How does an antibody hold a surface crowded with charged and polar side chains? This largely helical site on a bacterial XRE family transcriptional regulator mixes arginine, lysine, glutamate and glutamine with a few hydrophobic residues, and polar groups that lose water on burial need new partners.

Target: MRDTDVLYGEDAQALRKKAGLTQTQLAERWGLTRQQIGRYEKTGQTVPPKEADAYRGLVLTVQRNAT

Starting antibody Fv: VH: EVQLVESGGGLVQPGGSLRLSCAASGFTFSKFNMNWVRQAPGKGLEWVGEIETFLGRDTTHYAESVKGRFTISRDDSKNSLYLQMNSLKTEDTAVYYCARLGEKYFPGMSPEDYFAPWGQGTTVTVSS VL: DIVMTQTPLSLSVTPGQPASISCKSSQSLVSEDGDDLLNWVLQKPGQSPQRLIYEASKRDSGVPDRFSGSGSGTDFTLKISRVEAEDVGVYYCMQDYDPPTFGQGTKLEIK

Modelled complex:
Amino acid sequence: MRDTDVLYGEDAQALRKKAGLTQTQLAERWGLTRQQIGRYEKTGQTVPPKEADAYRGLVLTVQRNAT
Amino acid sequence: EVQLVESGGGLVQPGGSLRLSCAASGFTFSKFNMNWVRQAPGKGLEWVGEIETFLGRDTTHYAESVKGRFTISRDDSKNSLYLQMNSLKTEDTAVYYCARLGEKYFPGMSPEDYFAPWGQGTTVTVSS
Amino acid sequence: DIVMTQTPLSLSVTPGQPASISCKSSQSLVSEDGDDLLNWVLQKPGQSPQRLIYEASKRDSGVPDRFSGSGSGTDFTLKISRVEAEDVGVYYCMQDYDPPTFGQGTKLEIK
Repeated sequence: MRDTDVLYGEDAQALRKKAGLTQTQLAERWGLTRQQIGRYEKTGQTVPPKEADAYRGLVLTVQRNAT
Repeated sequence: EVQLVESGGGLVQPGGSLRLSCAASGFTFSKFNMNWVRQAPGKGLEWVGEIETFLGRDTTHYAESVKGRFTISRDDSKNSLYLQMNSLKTEDTAVYYCARLGEKYFPGMSPEDYFAPWGQGTTVTVSS
Repeated sequence: DIVMTQTPLSLSVTPGQPASISCKSSQSLVSEDGDDLLNWVLQKPGQSPQRLIYEASKRDSGVPDRFSGSGSGTDFTLKISRVEAEDVGVYYCMQDYDPPTFGQGTKLEIK
């Protein structure tokens, strides 16, 4: 049974791309390496809860700034 | 001055264990991911593993050749990186380096944070 | 893992002459950002490795401008416009994807 609150790596990648950010740009924002972003975004892997919340926040931040 | 200094190398028999240390100075150690890279005698460089940190969680990654036998850890209060090596094989004989690999950017970076430092290495010999 | 292949494996150069080292990857090293995730690392005799070039063409601080990196995708080149005695050592290309892998190394000697 899949929890609808679980974020998978492919979903995290989609959220980042929807926010208009490259992996490098997200890494710079979060103080990470590009490799760390790539690891979170691997297909089929789950994203830990705090990191998942951070990814979901990207879309809200971009929408707020665009308005 | 940015420095990485490895220690703990030595001679050990196959099946034995050894713990390597890497002392860091001259940069904000806790903000960076850290790597181990090794070089067998007369051979090239081989990545061993990495420890990374985000949102208060450390995560480790390993080369397949050492997975299950080696464990990377860190102690940010001591600016230290560790490599616990168990079930050692003769193929693990090498000079072991700690290094910062990859680019990392964060607010308030100092010029020394842009370096890609490597330590001097410590030698591990696994021999009967 | 991405396989990195260097040619030549050994190079003997007269001082003041140019040198060129090739590195080929088994798959594209272009990131989503359009950056080539390729580094060049030098290990001088008796010393630990030091990075010279990152992102295929960007020199690290303090690296002389006679070193230049070029290429994209799967084919990369390190050039030294005028080799000096201090340039001797083994040059490695390294890819910055996951996990990092290195080429076999190219030993540069003065003839």

Binder residues are marked VH or VL, and numbering is sequential along each chain. Every structure and binding outcome here is computed rather than measured. Each round is compared with the reference, the best design so far.

Round 1. Is the VH K104L variant predicted to be a stronger or weaker binder than the starting design?

Prediction: Much weaker. The CDR-H3 lysine lies against target G31, L32 and T33 and hydrogen-bonds to the G31 backbone. Leucine's side chain cannot donate that bond, which may matter, though the variant's placement is uncertain.

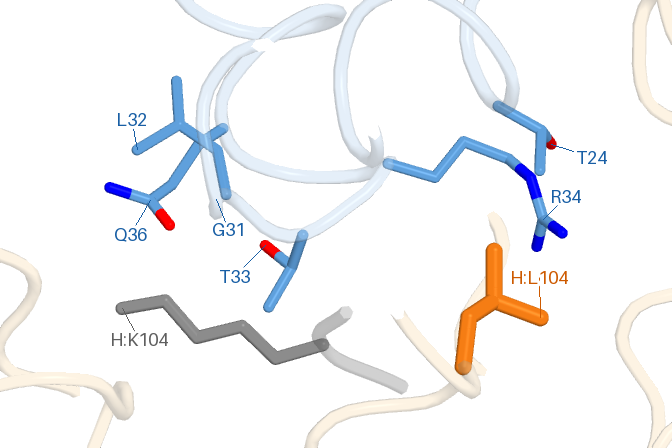
VH K104L is laid onto the earlier pose near target G31, L32 and T33, with the old side chain gray, the new orange and target residues blue. Only one of the repeated predictions is pictured each time, with dashes for its possible hydrogen bonds; the discussion ignores those that don't recur across predictions.

Round 2. Would VH K104L with VL E32D tighten or loosen the modelled grip on the target?

Prediction: Loosen it. Besides removing the lysine, this shortens the CDR-L1 glutamate that forms salt bridges with target R16 and K17. No reliable pose emerges, so the aspartate's own contribution is unclear.

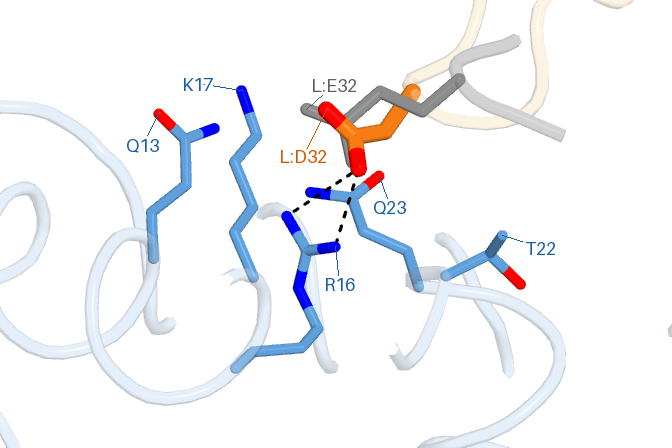
VL E32D is shown with target Q13, R16 and K17.

Round 3. Is the computed effect of VH E50W/F54R/K104M with VL S31E on affinity enhancing, neutral or detrimental?

Prediction: Strongly detrimental. In the reference, VH E50 pairs with target R39, VH F54 nestles against target W30, L32, Y40 and E51, and VL S31 grazes target R34. Giving up an acid, an aromatic ring and the VH K104 hydrogen bond could each hurt, but the new contacts are uncertain and no replacement can be singled out.

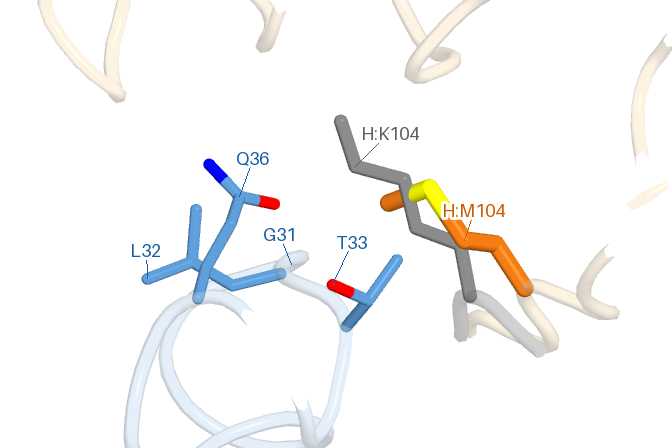
VH K104M is overlaid on the earlier pose near target G31, L32 and T33.

Round 4. Would VH K104G with VL E32D be expected to bind any differently from the reference?

Prediction: Yes, more weakly. Glycine leaves no side chain to meet target G31, L32 and T33, and aspartate has less reach toward target R16 and K17. The model cannot place this variant reliably, so the cause stays open.

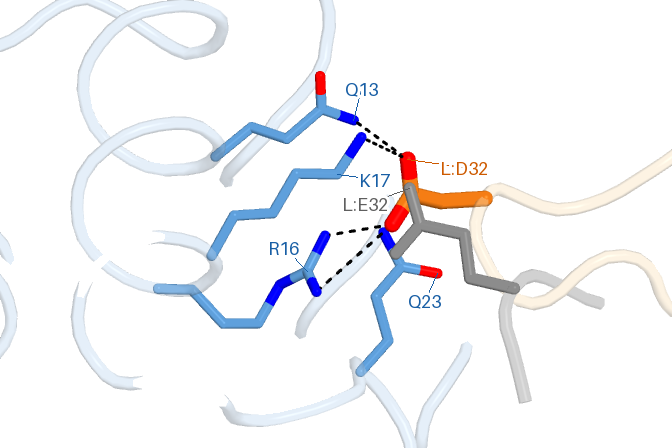
VL E32D appears beside target R16, K17 and Q23.

Round 5. Which word fits the VL D33N variant's predicted binding: stronger or weaker?

Prediction: Weaker, by a wide margin. The CDR-L1 aspartate rests against target T22 and T24 and hydrogen-bonds to them. Asparagine is similar in size but neutral, suggesting that the carboxylate matters, although its own contacts are unresolved.

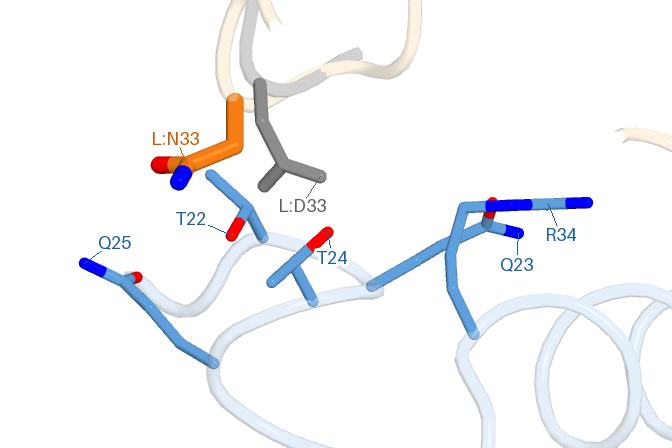
VL D33N is shown with target T22, T24 and R34.

Round 6. Is the VL D33T variant modelled as a stronger or weaker binder than the reference?

Prediction: Much weaker, with no dependable pose. Threonine can hydrogen-bond, but it is branched and uncharged. As with asparagine, polarity alone seems a poor substitute for aspartate beside target T22 and T24.

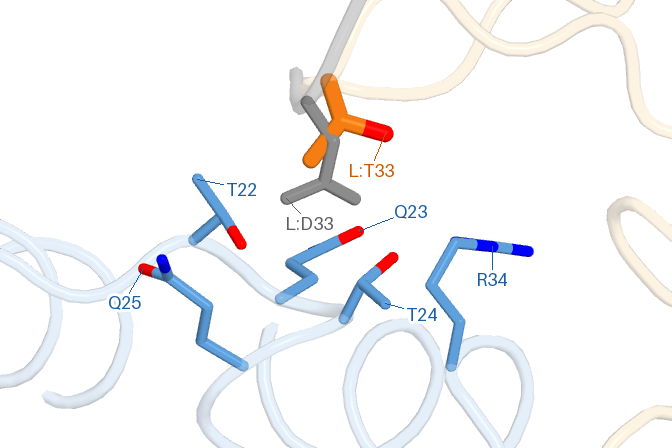
VL D33T is drawn near target T22, T24 and R34.

Round 7. Would VH N33E/E103V/K104P with VL E32D tighten or loosen the predicted grip?

Prediction: Loosen it greatly. In the reference, VH N33 hydrogen-bonds to target Q36, and VH E103 skims target L32, T33 and R34. Proline removes the VH K104 amine and may distort CDR-H3, while the acid facing target R16 and K17 shortens. Without a trustworthy pose, these explanations remain tentative and inseparable.

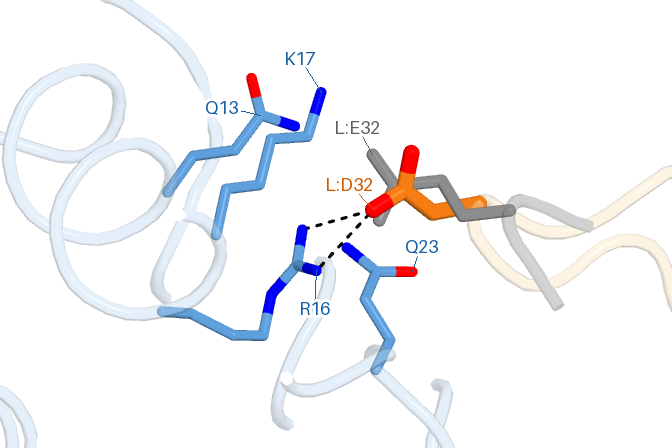
VL E32D is pictured with target Q13, R16 and K17.

Round 8. How would you classify the computed effect of VH G102L/E103R on affinity: enhancing, neutral or detrimental?

Prediction: Enhancing, and this becomes the reference. Leucine packs against target Q35, which glycine hardly reaches, while arginine stays as peripheral as the glutamate it replaces. VH Y105 gains contact with target A27 and a backbone-to-backbone hydrogen bond with target L32, though VH K104 loses its bond to target G31. The loop may sit better overall, but neither replacement is tested alone.

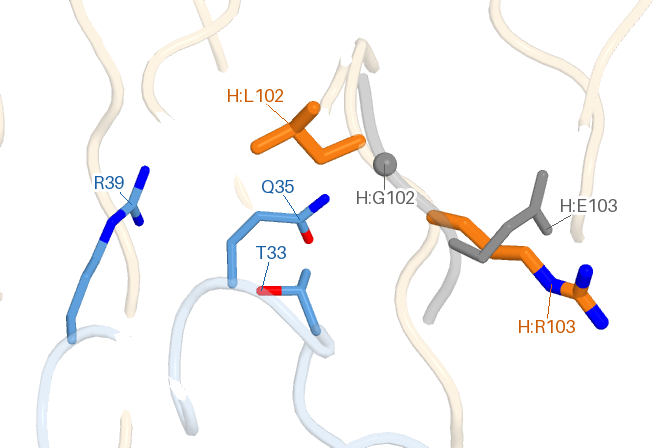
VH G102L/E103R is shown with target T33, Q35 and R39.

Round 9. Would VH F54S with VL D98P change predicted binding relative to the reference?

Prediction: Yes, it becomes far weaker. Serine removes the ring lying against target W30, L32 and Y40. Proline removes an acid that touches target Q35 and pairs with target R39. Either loss could matter, and the variant's pose is uncertain.

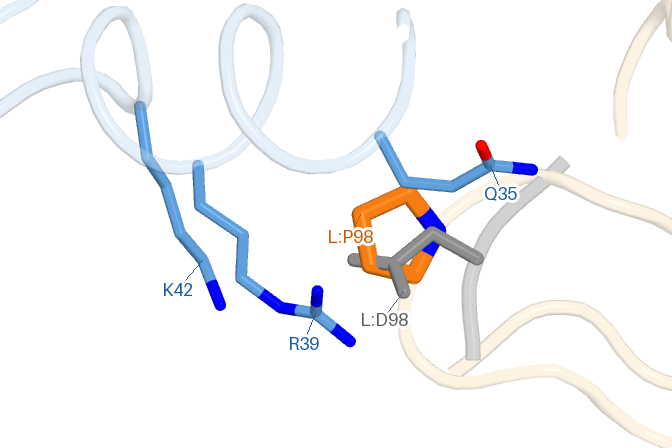
VL D98P appears with target Q35, R39 and K42.

Round 10. Stronger or weaker: which describes the modelled binding of VH T53L/Y105D with VL S31D/E32D?

Prediction: Far weaker. In the reference, VH T53 makes a backbone hydrogen bond to target Q36, VH Y105 covers target T24, A27 and E28, VL S31 brushes target R34, and VL E32 pairs with target R16. Trading a ring for an acid near target E28 could cause repulsion, but no reliable pose or single replacement tests this.

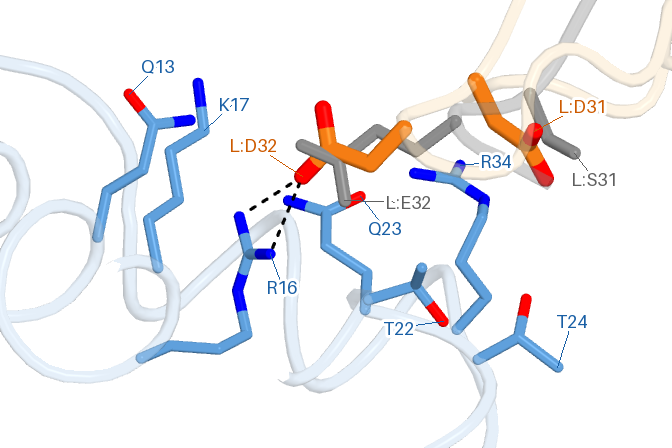
VL S31D/E32D is drawn with target R16, K17 and R34.

Round 11. Is the VH K104Q variant expected to be a stronger or weaker binder than the reference?

Prediction: Stronger, and it is carried forward. Glutamine restores the hydrogen bond to the target G31 backbone and stays against target L32 and T33. VH F106 gains contact with target G31, while VH T53 loses its bond to target Q36. A neutral donor seems to suit this spot; the leucine, methionine, glycine and proline tried here offer no side-chain donor.

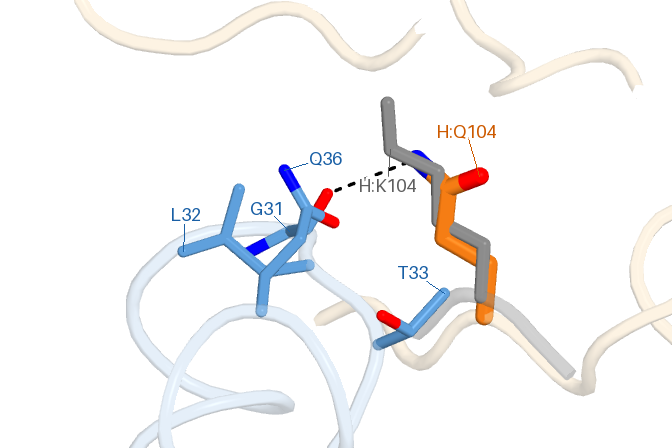
VH K104Q is shown beside target G31, L32 and T33.

Round 12. Would VL L37M tighten or loosen the computed grip?

Prediction: Neither, likely, so the reference stands. Leucine packs against target R34, whereas methionine only brushes target R34 and Q35. This position appears to tolerate either hydrophobic side chain.

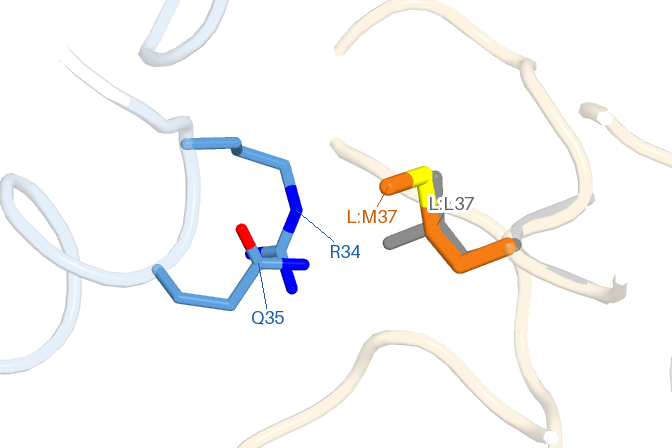
VL L37M is pictured with target R34 and Q35.

Round 13. Is VH F54T enhancing, neutral or detrimental for predicted affinity?

Prediction: Detrimental. Phenylalanine spans target W30, L32, Y40 and E51, while threonine makes no lasting contact. Neighbouring VH L55 also loses its packing against target K50 and E51. A new hydrogen bond from VH E52 to target Q36 apparently cannot compensate, suggesting that the ring anchors CDR-H2.

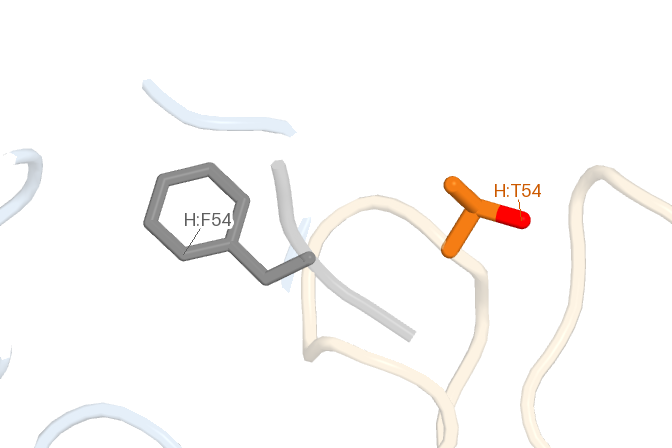
VH F54T is shown with the old binder laid onto the new pose and no target residue close enough to draw.

Round 14. Would VH R57Y be expected to bind any differently from the reference?

Prediction: No, essentially no differently, and arginine stays. Its salt bridge with target E51 and contact with target P48 give way to tyrosine's hydrogen bond and packing with E51. VH L55 adds a backbone hydrogen bond to target K50. The exchange seems roughly even.

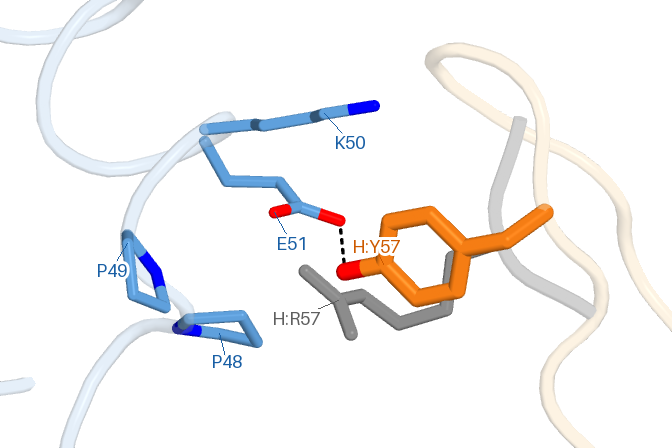
VH R57Y appears near target P48, K50 and E51.

Round 15. Which word fits the predicted binding of VH F115E with VL L37M/Y97R/P99F: stronger or weaker?

Prediction: Stronger, making this the reference. VL F99 packs against target R39, where proline has no steady contact. VL M37 keeps the packing against target R34, VL R97 stays marginal like the tyrosine before it, and neither residue at VH 115 holds a target contact.

Elsewhere, VL S31 gains a hydrogen bond to target R34. VL E32 gains a hydrogen bond to target Q13 and a salt bridge with target K17, but loses its bond to the target Q23 backbone. VL D33 loses its bond to target T22 and its packing against target T24. The new ring and shifted CDR-L1 contacts may both help, but credit belongs to the whole set.

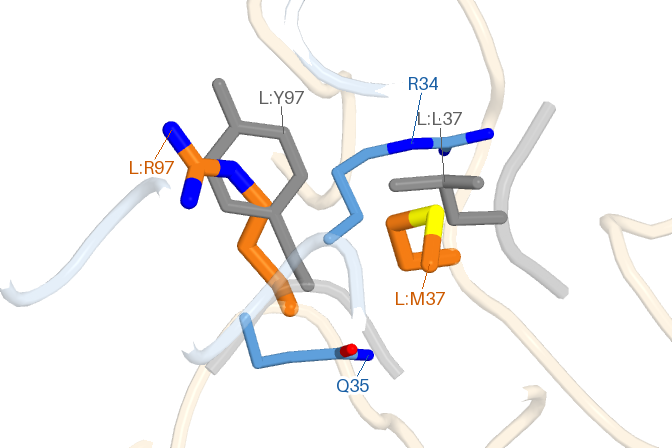
VL L37M/Y97R is shown with target R34 and Q35.

Round 16. Is the VL E32D variant computed to be a stronger or weaker binder than the reference?

Prediction: Neither, about on par, so glutamate stays. Aspartate keeps the salt bridges with target R16 and K17 and the hydrogen bond to target Q13. It loses a hydrogen bond to target Q23 but also avoids the like charge of target E41, effects that may cancel.

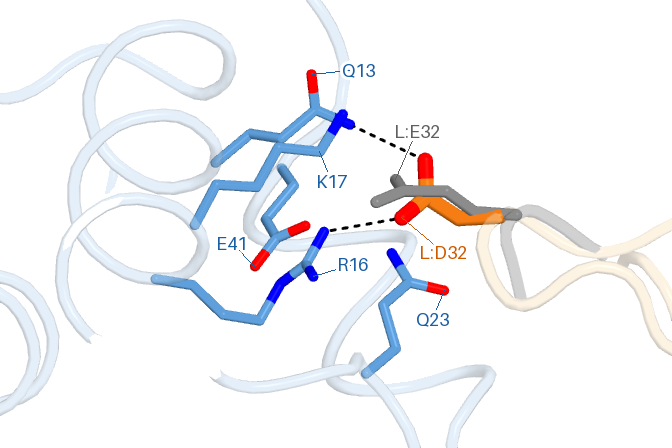
VL E32D is drawn with target Q13, R16, K17, Q23 and E41.

The best design comes from round 15 and is predicted to bind far better than the start. It carries VH G102L/E103R/K104Q/F115E and VL L37M/Y97R/P99F, and its interface is modelled with confidence.

Final design: VH: EVQLVESGGGLVQPGGSLRLSCAASGFTFSKFNMNWVRQAPGKGLEWVGEIETFLGRDTTHYAESVKGRFTISRDDSKNSLYLQMNSLKTEDTAVYYCARLLRQYFPGMSPEDYEAPWGQGTTVTVSS VL: DIVMTQTPLSLSVTPGQPASISCKSSQSLVSEDGDDMLNWVLQKPGQSPQRLIYEASKRDSGVPDRFSGSGSGTDFTLKISRVEAEDVGVYYCMQDRDFPTFGQGTKLEIK

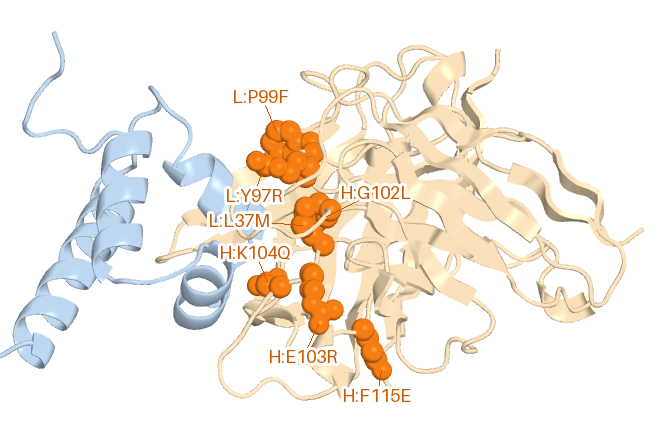
The whole final complex shows the target in pale blue, the binder in pale orange and side chains that differ from the start as orange spheres.

What does this target want from a binder? The predictions favor a large hydrophobic ring at VH 54 against target W30, L32 and Y40, a neutral hydrogen-bond donor at VH 104 for the target G31 backbone, and aspartate at VL 33 beside target T24 and R34. Leucine at VH 102 against target Q35 and phenylalanine at VL 99 against target R39 are favored only as parts of combinations.

In the preferred model, acids meet the target's basic residues: VH E50 and E52 at R39, VL D33, D35 and E55 at R34, and VL E32 at R16 and K17. VH Y105 covers target T24, A27 and E28.

Predicted binding tolerates either acid at VL 32, leucine or methionine at VL 37, and arginine or tyrosine at VH 57. The predictions argue against a small polar residue at VH 54, a nonpolar one at VH 104, and neutral substitutes for VL D33, even one as similar as asparagine.